# A minibinder against aldose 1-epimerase

The target is aldose 1-epimerase from Lactobacillaceae, an enzyme that interconverts the alpha and beta forms of sugars.

Target sequence: MRTLETDFGQYKKQRVVKYTLENQSGTRISVLNFAGIWQEFSVLEKGQRRQLLLQGDRIKDYINNDLYLNRVIARTAGRIDQARFVLKQKLIQTLPNEEANSLHGGPKGFAQQFFNVTVNQEQGQIILKKTLSETDDSFPGTLELTVSYTLTENNQVIVSFLGRQSKADGVFNPTLHAYFNLGQSDDILDHSLLINSQKHLQLNAAKIPTGRLVDNQGPFDLAQHPNLKAPLARLKKTSKEQGFDDVFVINCPHTGPIARLKDLNSNYELTITSDRNALVVYTANQMASNLHLNHSAKPWSAVALEAQTLPNSENLTSLGNVTLLKDSYRKESISYQFLRG

Starting sequence of the 94-residue minibinder: GDGENMARLRRLGDRFIARAEKDAKYEQRGDGFSDAEEDELVEDLVALAEVRFKRLARRRGFTDDQIDRAAAAFKRAFRRMARRYVRERRRRRQ

Predicted starting complex, target first:
């Protein structure tokens, strides 16, 4: 396992540092100390480097957009209705950042933070730590978050989230907002996507889960489509989001991967494994025209695949349990396996 | 009619800009942007705002045609606000 540490610019008067691991097959991951951004996931193909992520080369390419591009998300992923919820009979009010709602940990959450980083070369790990108190991000209690990126010799990336809670009971529903494009085209139309799911969440106009589940039909019945071309063309005509921005409910019980993304031109495949009950799918439906990324900044240039517990479980507790008790910890993991199909 | 819908969309855009200006002034920490050249920073802000405005307008039921027709006026108004913000930030640093 090779390691490298390089400069990636400056943000808020702090140096942004890129930490790289490379295994013996030449597979590489890079992570930034800002927001734990997964800046690189690449493989060697006949001496040529192939990126698997939607990628920017400058810190501003990650800051000057609302994509949460490849960021670590905590304390909670997704939207909390009116930025408030009841926890143990106490009303909790957090800071909103999307009209009246809290999105992806709010305006001061972990997605906006610099982490302290340690590299363990022998175990192939980049370890990021950050602690936020209630006065830091408006969420209850103090959360010490440890995020570990592990690269294996068989081209698996394991991302773990360890949350230690103190001072008060809190909530914990972390994810990684990673955007994938496994191919060389500027869009994902020639990708196939399979998800171990029969239903998705109904969302209201503000994209808040209503608590109801909808059967996966038409464009959502992904197993009936050889690639994403027809589903996305249908959603462009029939949905306000003009693509996927939806929460798939993972079948329970399940074994094996929860999702399989494949570029049909190269046969590159990525499988995702998670023990949690949701996969958020966002097909980059709206992109700012000034973004400088490795693919043209346009609709459907990548797909975000965010394994997590169903969002708004803080308010709709039948969807999932995101409670993290005072003086306890929770560990969540997402595994990404690259395969040359 | 369509004229009424375009007037509603203009008012939605004006409210969006007013809220963005208030949030930036209130925060006093709107330094989520680099210290790059003023024009580049302003255009980055405009590009992001346009995406957010279009998403909001689409959620409120406006058609893509209506949104596209409003986009130029929205960008001009937002750009004026953004230039004011960037100029004030630079003066405070001097």
């Amino acid at each position: 396992m090779r390691t490298l540490e390089t400069d990636f610019g400056q943000y808020k008067k702090q140096r942004v540092v890129k930490y790289t691991l490379e295994n013996q097959s030449g597979t590489r991951i890079s992570v930034l100390n800002f927001a734990g951004i997964w800046q690189e996931f690449s493989v060697l193909e006949k001496g040529q480097r192939r990126q698997l992520l939607l990628q920017g080369d400058r810190i501003k390419d990650y800051i000057n957009n609302d994509l949460y591009l490849n960021r670590v998300i905590a304390r909670t992923a997704g939207r909390i209705d009116q930025a408030r919820f009841v926890l143990k009979q106490k009303l909790i009010q957090t800071l909103p950042n999307e009209e009246a709602n809290s999105l992806h940990g709010g305006p001061k959450g972990f997605a906006q933070q610099f982490f302290n980083v340690t590299v363990n070369q022998e175990q192939g790990q980049i370890i990021l730590k950050k602690t936020l108190s209630e006065t830091d991000d408006s969420f209850p209690g103090t959360l010490e978050l440890t995020v570990s990126y592990t690269l294996t010799e068989n081209n698996q990336v394991i991302v773990s989230f360890l949350g230690r809670q103190s001072k008060a009971d809190g909530v914990f529903n972390p994810t990684l907002h990673a955007y994938f494009n496994l191919g060389q085209s500027d869009d994902i139309l020639d990708h196939s996507l399979l998800i171990n799911s029969q239903k998705h969440l109904q969302l209201n106009a503000a994209k808040i889960p209503t608590g109801r589940l909808v059967d996966n039909q038409g464009p959502f019945d992904l197993a009936q489509h050889p690639n994403l071309k027809a589903p996305l063309a249908r959603l462009k005509k029939t949905s306000k989001e003009q693509g996927f921005d939806d929460v798939f409910v993972i079948n329970c019980p399940h074994t094996g991967p929860i999702a399989r993304l494949k570029d049909l031109n190269s046969n590159y495949e990525l499988t995702i494994t998670s023990d949690r009950n949701a996969l958020v799918v966002y097909t980059a439906n709206q992109m700012a025209s000034n973004l400088h990324l490795n693919h043209s900044a346009k609709p459907w240039s990548a797909v975000a695949l965010e394994a997590q517990t169903l969002p708004n479980s803080e308010n709709l507790t039948s969807l999932g349990n995101v409670t993290l008790l005072k003086d306890s910890y929770r560990k969540e993991s997402i595994s990404y396996q690259f395969l040359r199909g | 009619g369509d004229g009424e819908n375009m007037a509603r969309l203009r008012r939605l855009g004006d409210r969006f800009i007013a809220r963005a200006e208030k949030d930036a002034k209130y925060e006093q920490r709107g330094d989520g942007f680099s210290d790059a050249e003023e024009d580049e920073l302003v255009e980055d802000l405009v590009a992001l705002a346009e995406v957010r405005f279009k998403r909001l307008a689409r959620r409120r039921g406006f058609t893509d045609d209506q949104i596209d027709r409003a986009a130029a006026a929205f960008k001009r108004a937002f750009r004026r606000m953004a230039r004011r913000y960037v100029r004030e930030r630079r003066r405070r640093r001097q």

The site on the target includes Y11 to K13, a helix bearing I59, K60 and I63, and loop residues N64 to D66, K240 to Q242, Q286 to A288 and N290. All structures and binding outcomes here are computational predictions, and none comes from an experiment. Each mutant makes one swap in the parent sequence, the best design so far.

## Helix 3

Q: Does E to Q at position 40 help or hurt?

A: It hurts predicted binding. Neither version is placed on the target with confidence, so contacts cannot explain the loss. Glutamine keeps glutamate's size but drops its charge, which suggests that an acid is useful here.

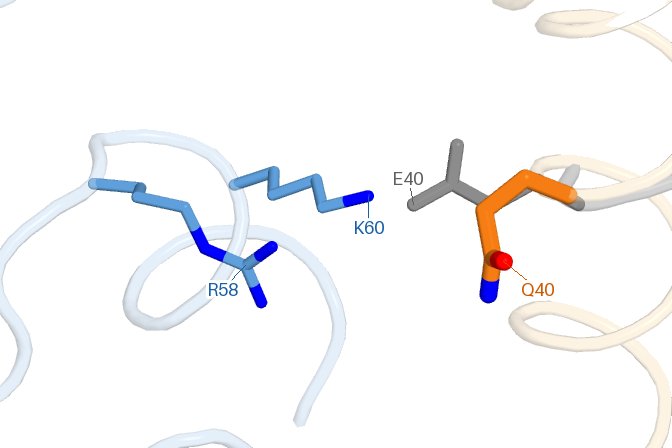
E to Q at position 40, with the old side chain in gray, the new in orange, and target R58 and K60 in blue. Dashes in these pictures mark polar contacts in a single prediction; only those that persist from model to model count as bonds in the text.

Q: Is the mutant with D to P at position 44 at least as good as the parent sequence?

A: No, it is predicted to fall short. Again, neither version docks reliably. Proline removes a negative charge and interrupts a helix's backbone hydrogen bonding, and either could be responsible.

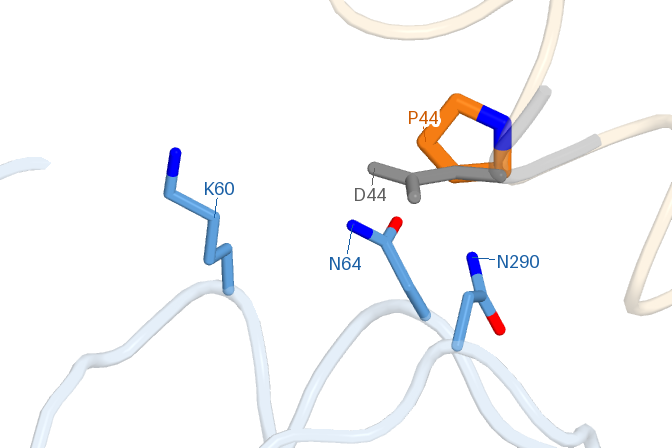
D to P at position 44, with target K60, N64 and N290.

Q: Should R to L at position 52 count as a gain in binding?

A: No, it loses binding in the model. A long, positive side chain becomes a shorter, hydrophobic one. Losing the charge may matter, but the binder's placement is too uncertain in both versions to tell.

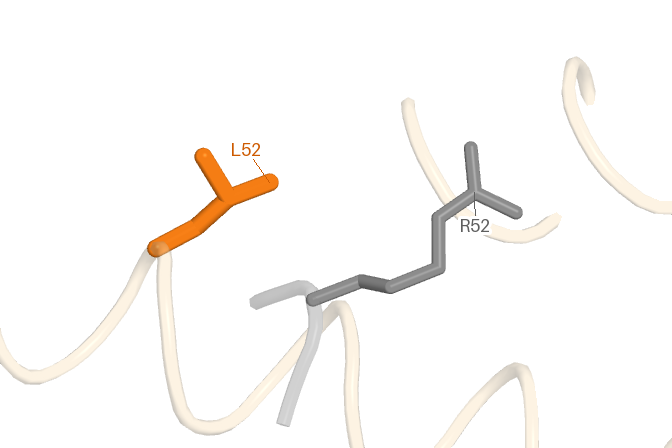
R to L at position 52, with the old binder overlaid on the new pose and no target residue near enough to draw.

Q: What is the binding outcome of V to A at position 51?

A: A predicted reduction, so the starting design remains the parent sequence. Alanine offers less nonpolar surface than valine, a plausible cost, though there is no dependable complex to check it against.

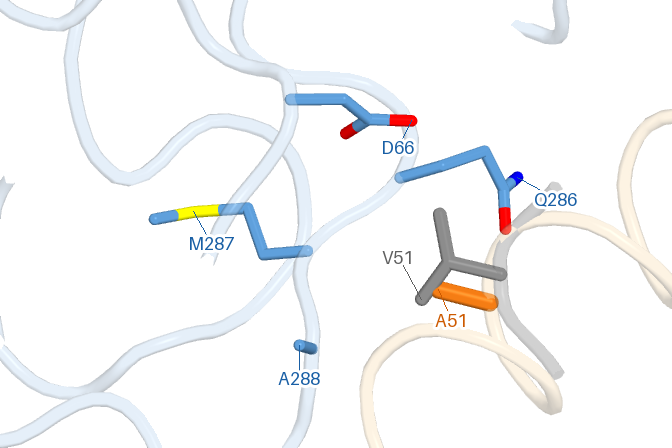
V to A at position 51, with target D66, Q286, M287 and A288.

## Helix 2 and the adjoining loop

Q: Would the binder bind better or worse after D to T at position 31?

A: Neither: predicted binding is similar, and the swap is not kept. Trading this helix 2 acid for a neutral, polar side chain leaves the docking as uncertain as before.

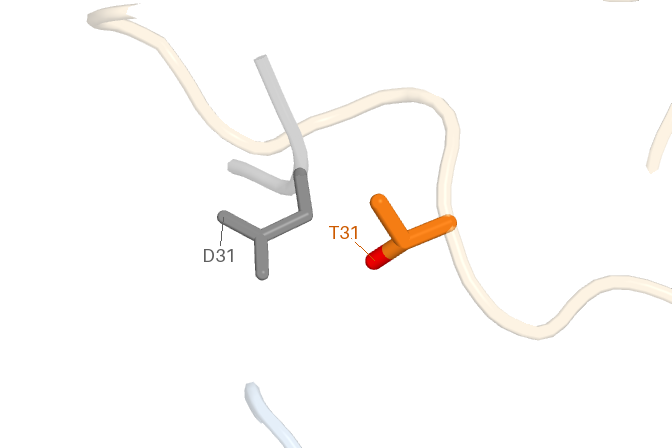
D to T at position 31, with the old binder overlaid on the new pose and no target residue in drawing range.

Q: Does G to I at position 30 help or hurt?

A: It helps predicted binding and enters the parent sequence. The binder now takes a definite position on the target, yet I30 makes no consistent contact with it. The benefit may be indirect: replacing flexible glycine could steady helix 2.

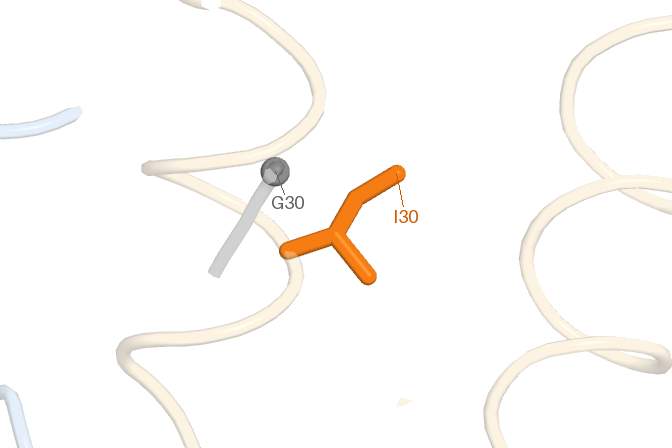
G to I at position 30, with the old binder overlaid on the new pose and no target residue close enough to show.

Q: Does S to P at position 34 clear the bar set by the parent sequence?

A: Yes, it is predicted to surpass it by far, and it is carried forward. Serine in this loop has no lasting target contact, whereas proline rests against target K13. Its ring may both stiffen the loop and suit the nonpolar stem of the lysine. The gain comes even though binder R29 loses a salt bridge with target D66.

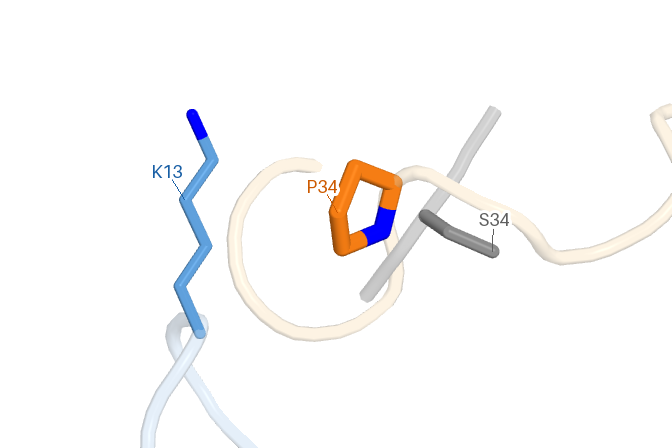
S to P at position 34, with target K13.

## Helices 1 and 3

Q: Should R to A at position 11 be considered a gain in binding?

A: No, it is computed to be neutral and is not kept. Neither residue engages the target steadily from this helix 1 position, which probably explains why the charge is dispensable.

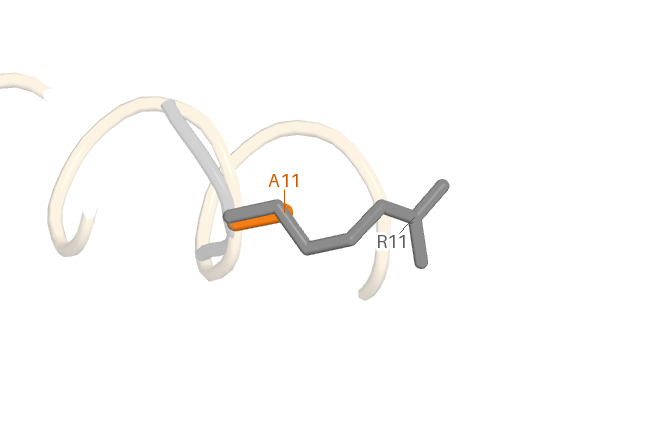
R to A at position 11, with no target residue near enough to draw.

Q: What happens to binding with R to E at position 58?

A: It drops in the prediction, so arginine stays. From helix 3, R58 lies against target Q242 and hydrogen-bonds to it, while glutamate bonds to target Q286 instead. Binder V51 loses its packing against target Q286. Binder R59 loses its salt bridge with target E241, though it also escapes the like charge of target R79. An added acid near target E241 may unsettle this whole patch.

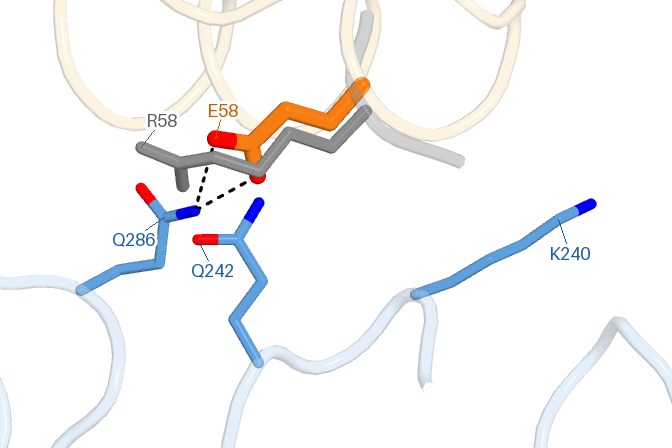
R to E at position 58, with target K240, Q242 and Q286.

Q: Is binding better or worse after L to M at position 45?

A: Neither, it is expected to be similar, and leucine stays. Both side chains are hydrophobic, and neither keeps hold of the target from this spot in helix 3. Binder R29 loses a hydrogen bond to the backbone of target N65 at no evident cost.

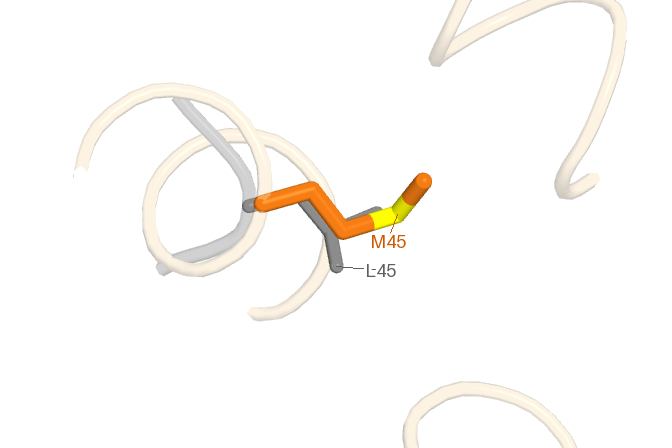
L to M at position 45, with no target residue in drawing range.

## Around the target's K60 to D66 stretch

Q: Does R to M at position 29 help or hurt?

A: It helps greatly in the prediction and joins the parent sequence. Arginine, in helix 2, leans on target I63 and hydrogen-bonds to the backbone of target I63 and N65. Methionine settles against target N64, and binder K25 takes over those backbone bonds, leaving target N97. A flexible, uncharged side chain may fit better here while making room for the lysine, apparently outweighing K25's new closeness to the positive target R71.

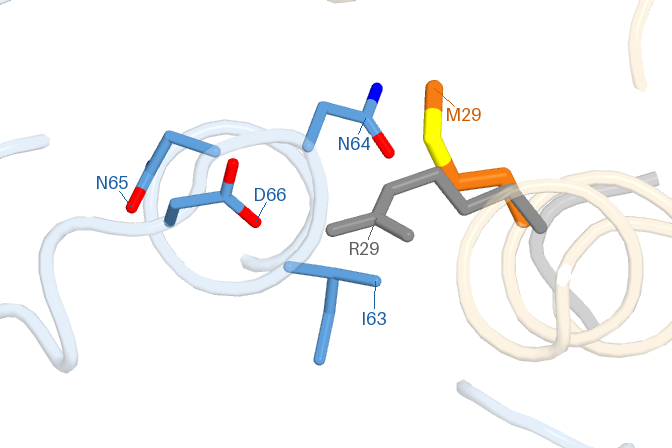
R to M at position 29, with target I63, N64, N65 and D66.

Q: Does E to D at position 40 measure up to the parent sequence?

A: Yes, it matches it in predicted binding, but is not adopted. E40 in helix 3 forms a salt bridge with target K60, which the shorter aspartate does not maintain. Since glutamine fares worse, negative charge may matter more than that particular bridge, although the two swaps are made in different parent sequences.

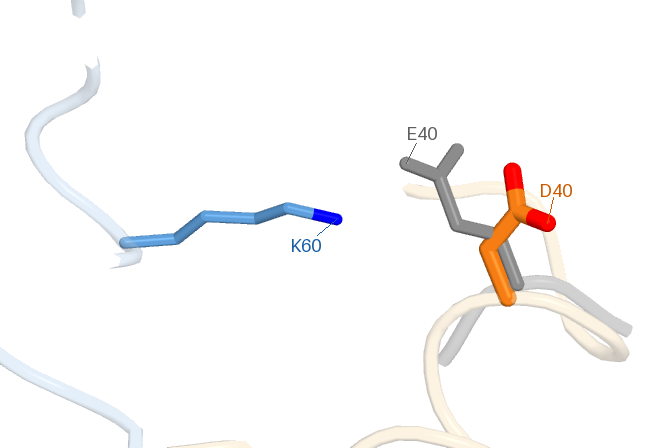
E to D at position 40, with target K60.

## Around the target's Q242

Q: Does D to E at position 64 count as a gain in binding?

A: No, modelled binding is about the same, and aspartate stays. Either acid hydrogen-bonds from helix 4 to target Q242, so the extra length seems to add nothing.

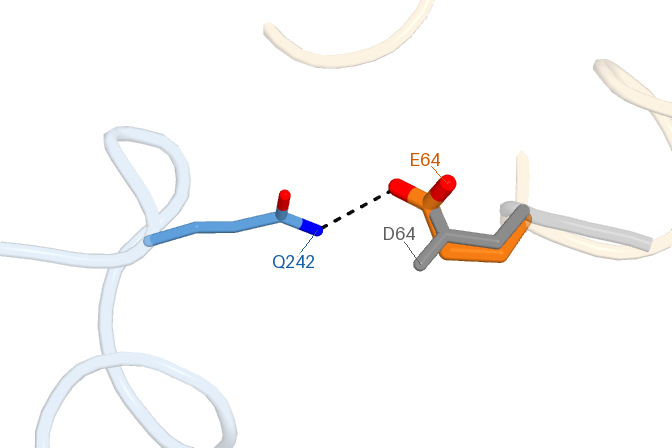
D to E at position 64, with target Q242.

Q: What is the binding outcome of R to V at position 58?

A: No meaningful shift is predicted, and the swap is not kept. Arginine lies against target Q242, while valine only grazes target K240 and Q242. Arginine thus looks replaceable, which suggests that glutamate's penalty here comes from its negative charge.

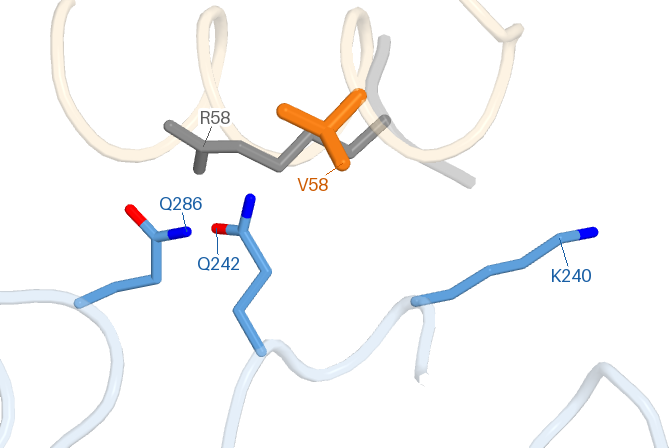
R to V at position 58, with target K240, Q242 and Q286.

## The whole interface

The best design combines G to I at position 30, S to P at position 34 and R to M at position 29. It is predicted to bind far better than the start, with a confidently modelled interface.

Final sequence: GDGENMARLRRLGDRFIARAEKDAKYEQMIDGFPDAEEDELVEDLVALAEVRFKRLARRRGFTDDQIDRAAAAFKRAFRRMARRYVRERRRRRQ

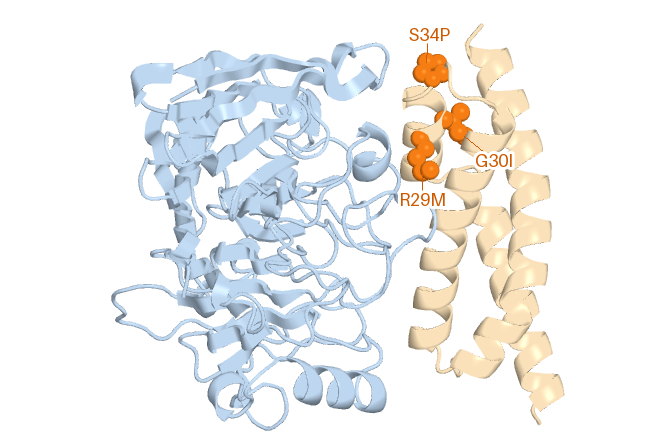
The final complex, with the target in pale blue, the binder in pale orange and the side chains that differ from the start as orange spheres.

The predictions favor methionine at 29 against target N64, with binder K25 bonding to the nearby target backbone, and proline at 34 against target K13. They also prefer isoleucine to glycine at 30, probably for structural support. Alongside these, the untested aromatic F33 of the binder nestles among target Y11, I59, K60 and I63.

Along helix 3, the model pairs opposite charges: binder E40 and D44 with target K60, binder R52 with target D66, binder R55 with target E241 and D245, and binder R59 with target E241. The binder's nonpolar V51 covers target Q286 and A288. Position 40 accepts either acid, as does 64 in helix 4, and 58 tolerates valine.

The predictions argue against neutralizing position 40, putting proline at 44, shrinking V51, trading R52 for leucine, or placing an acid at 58.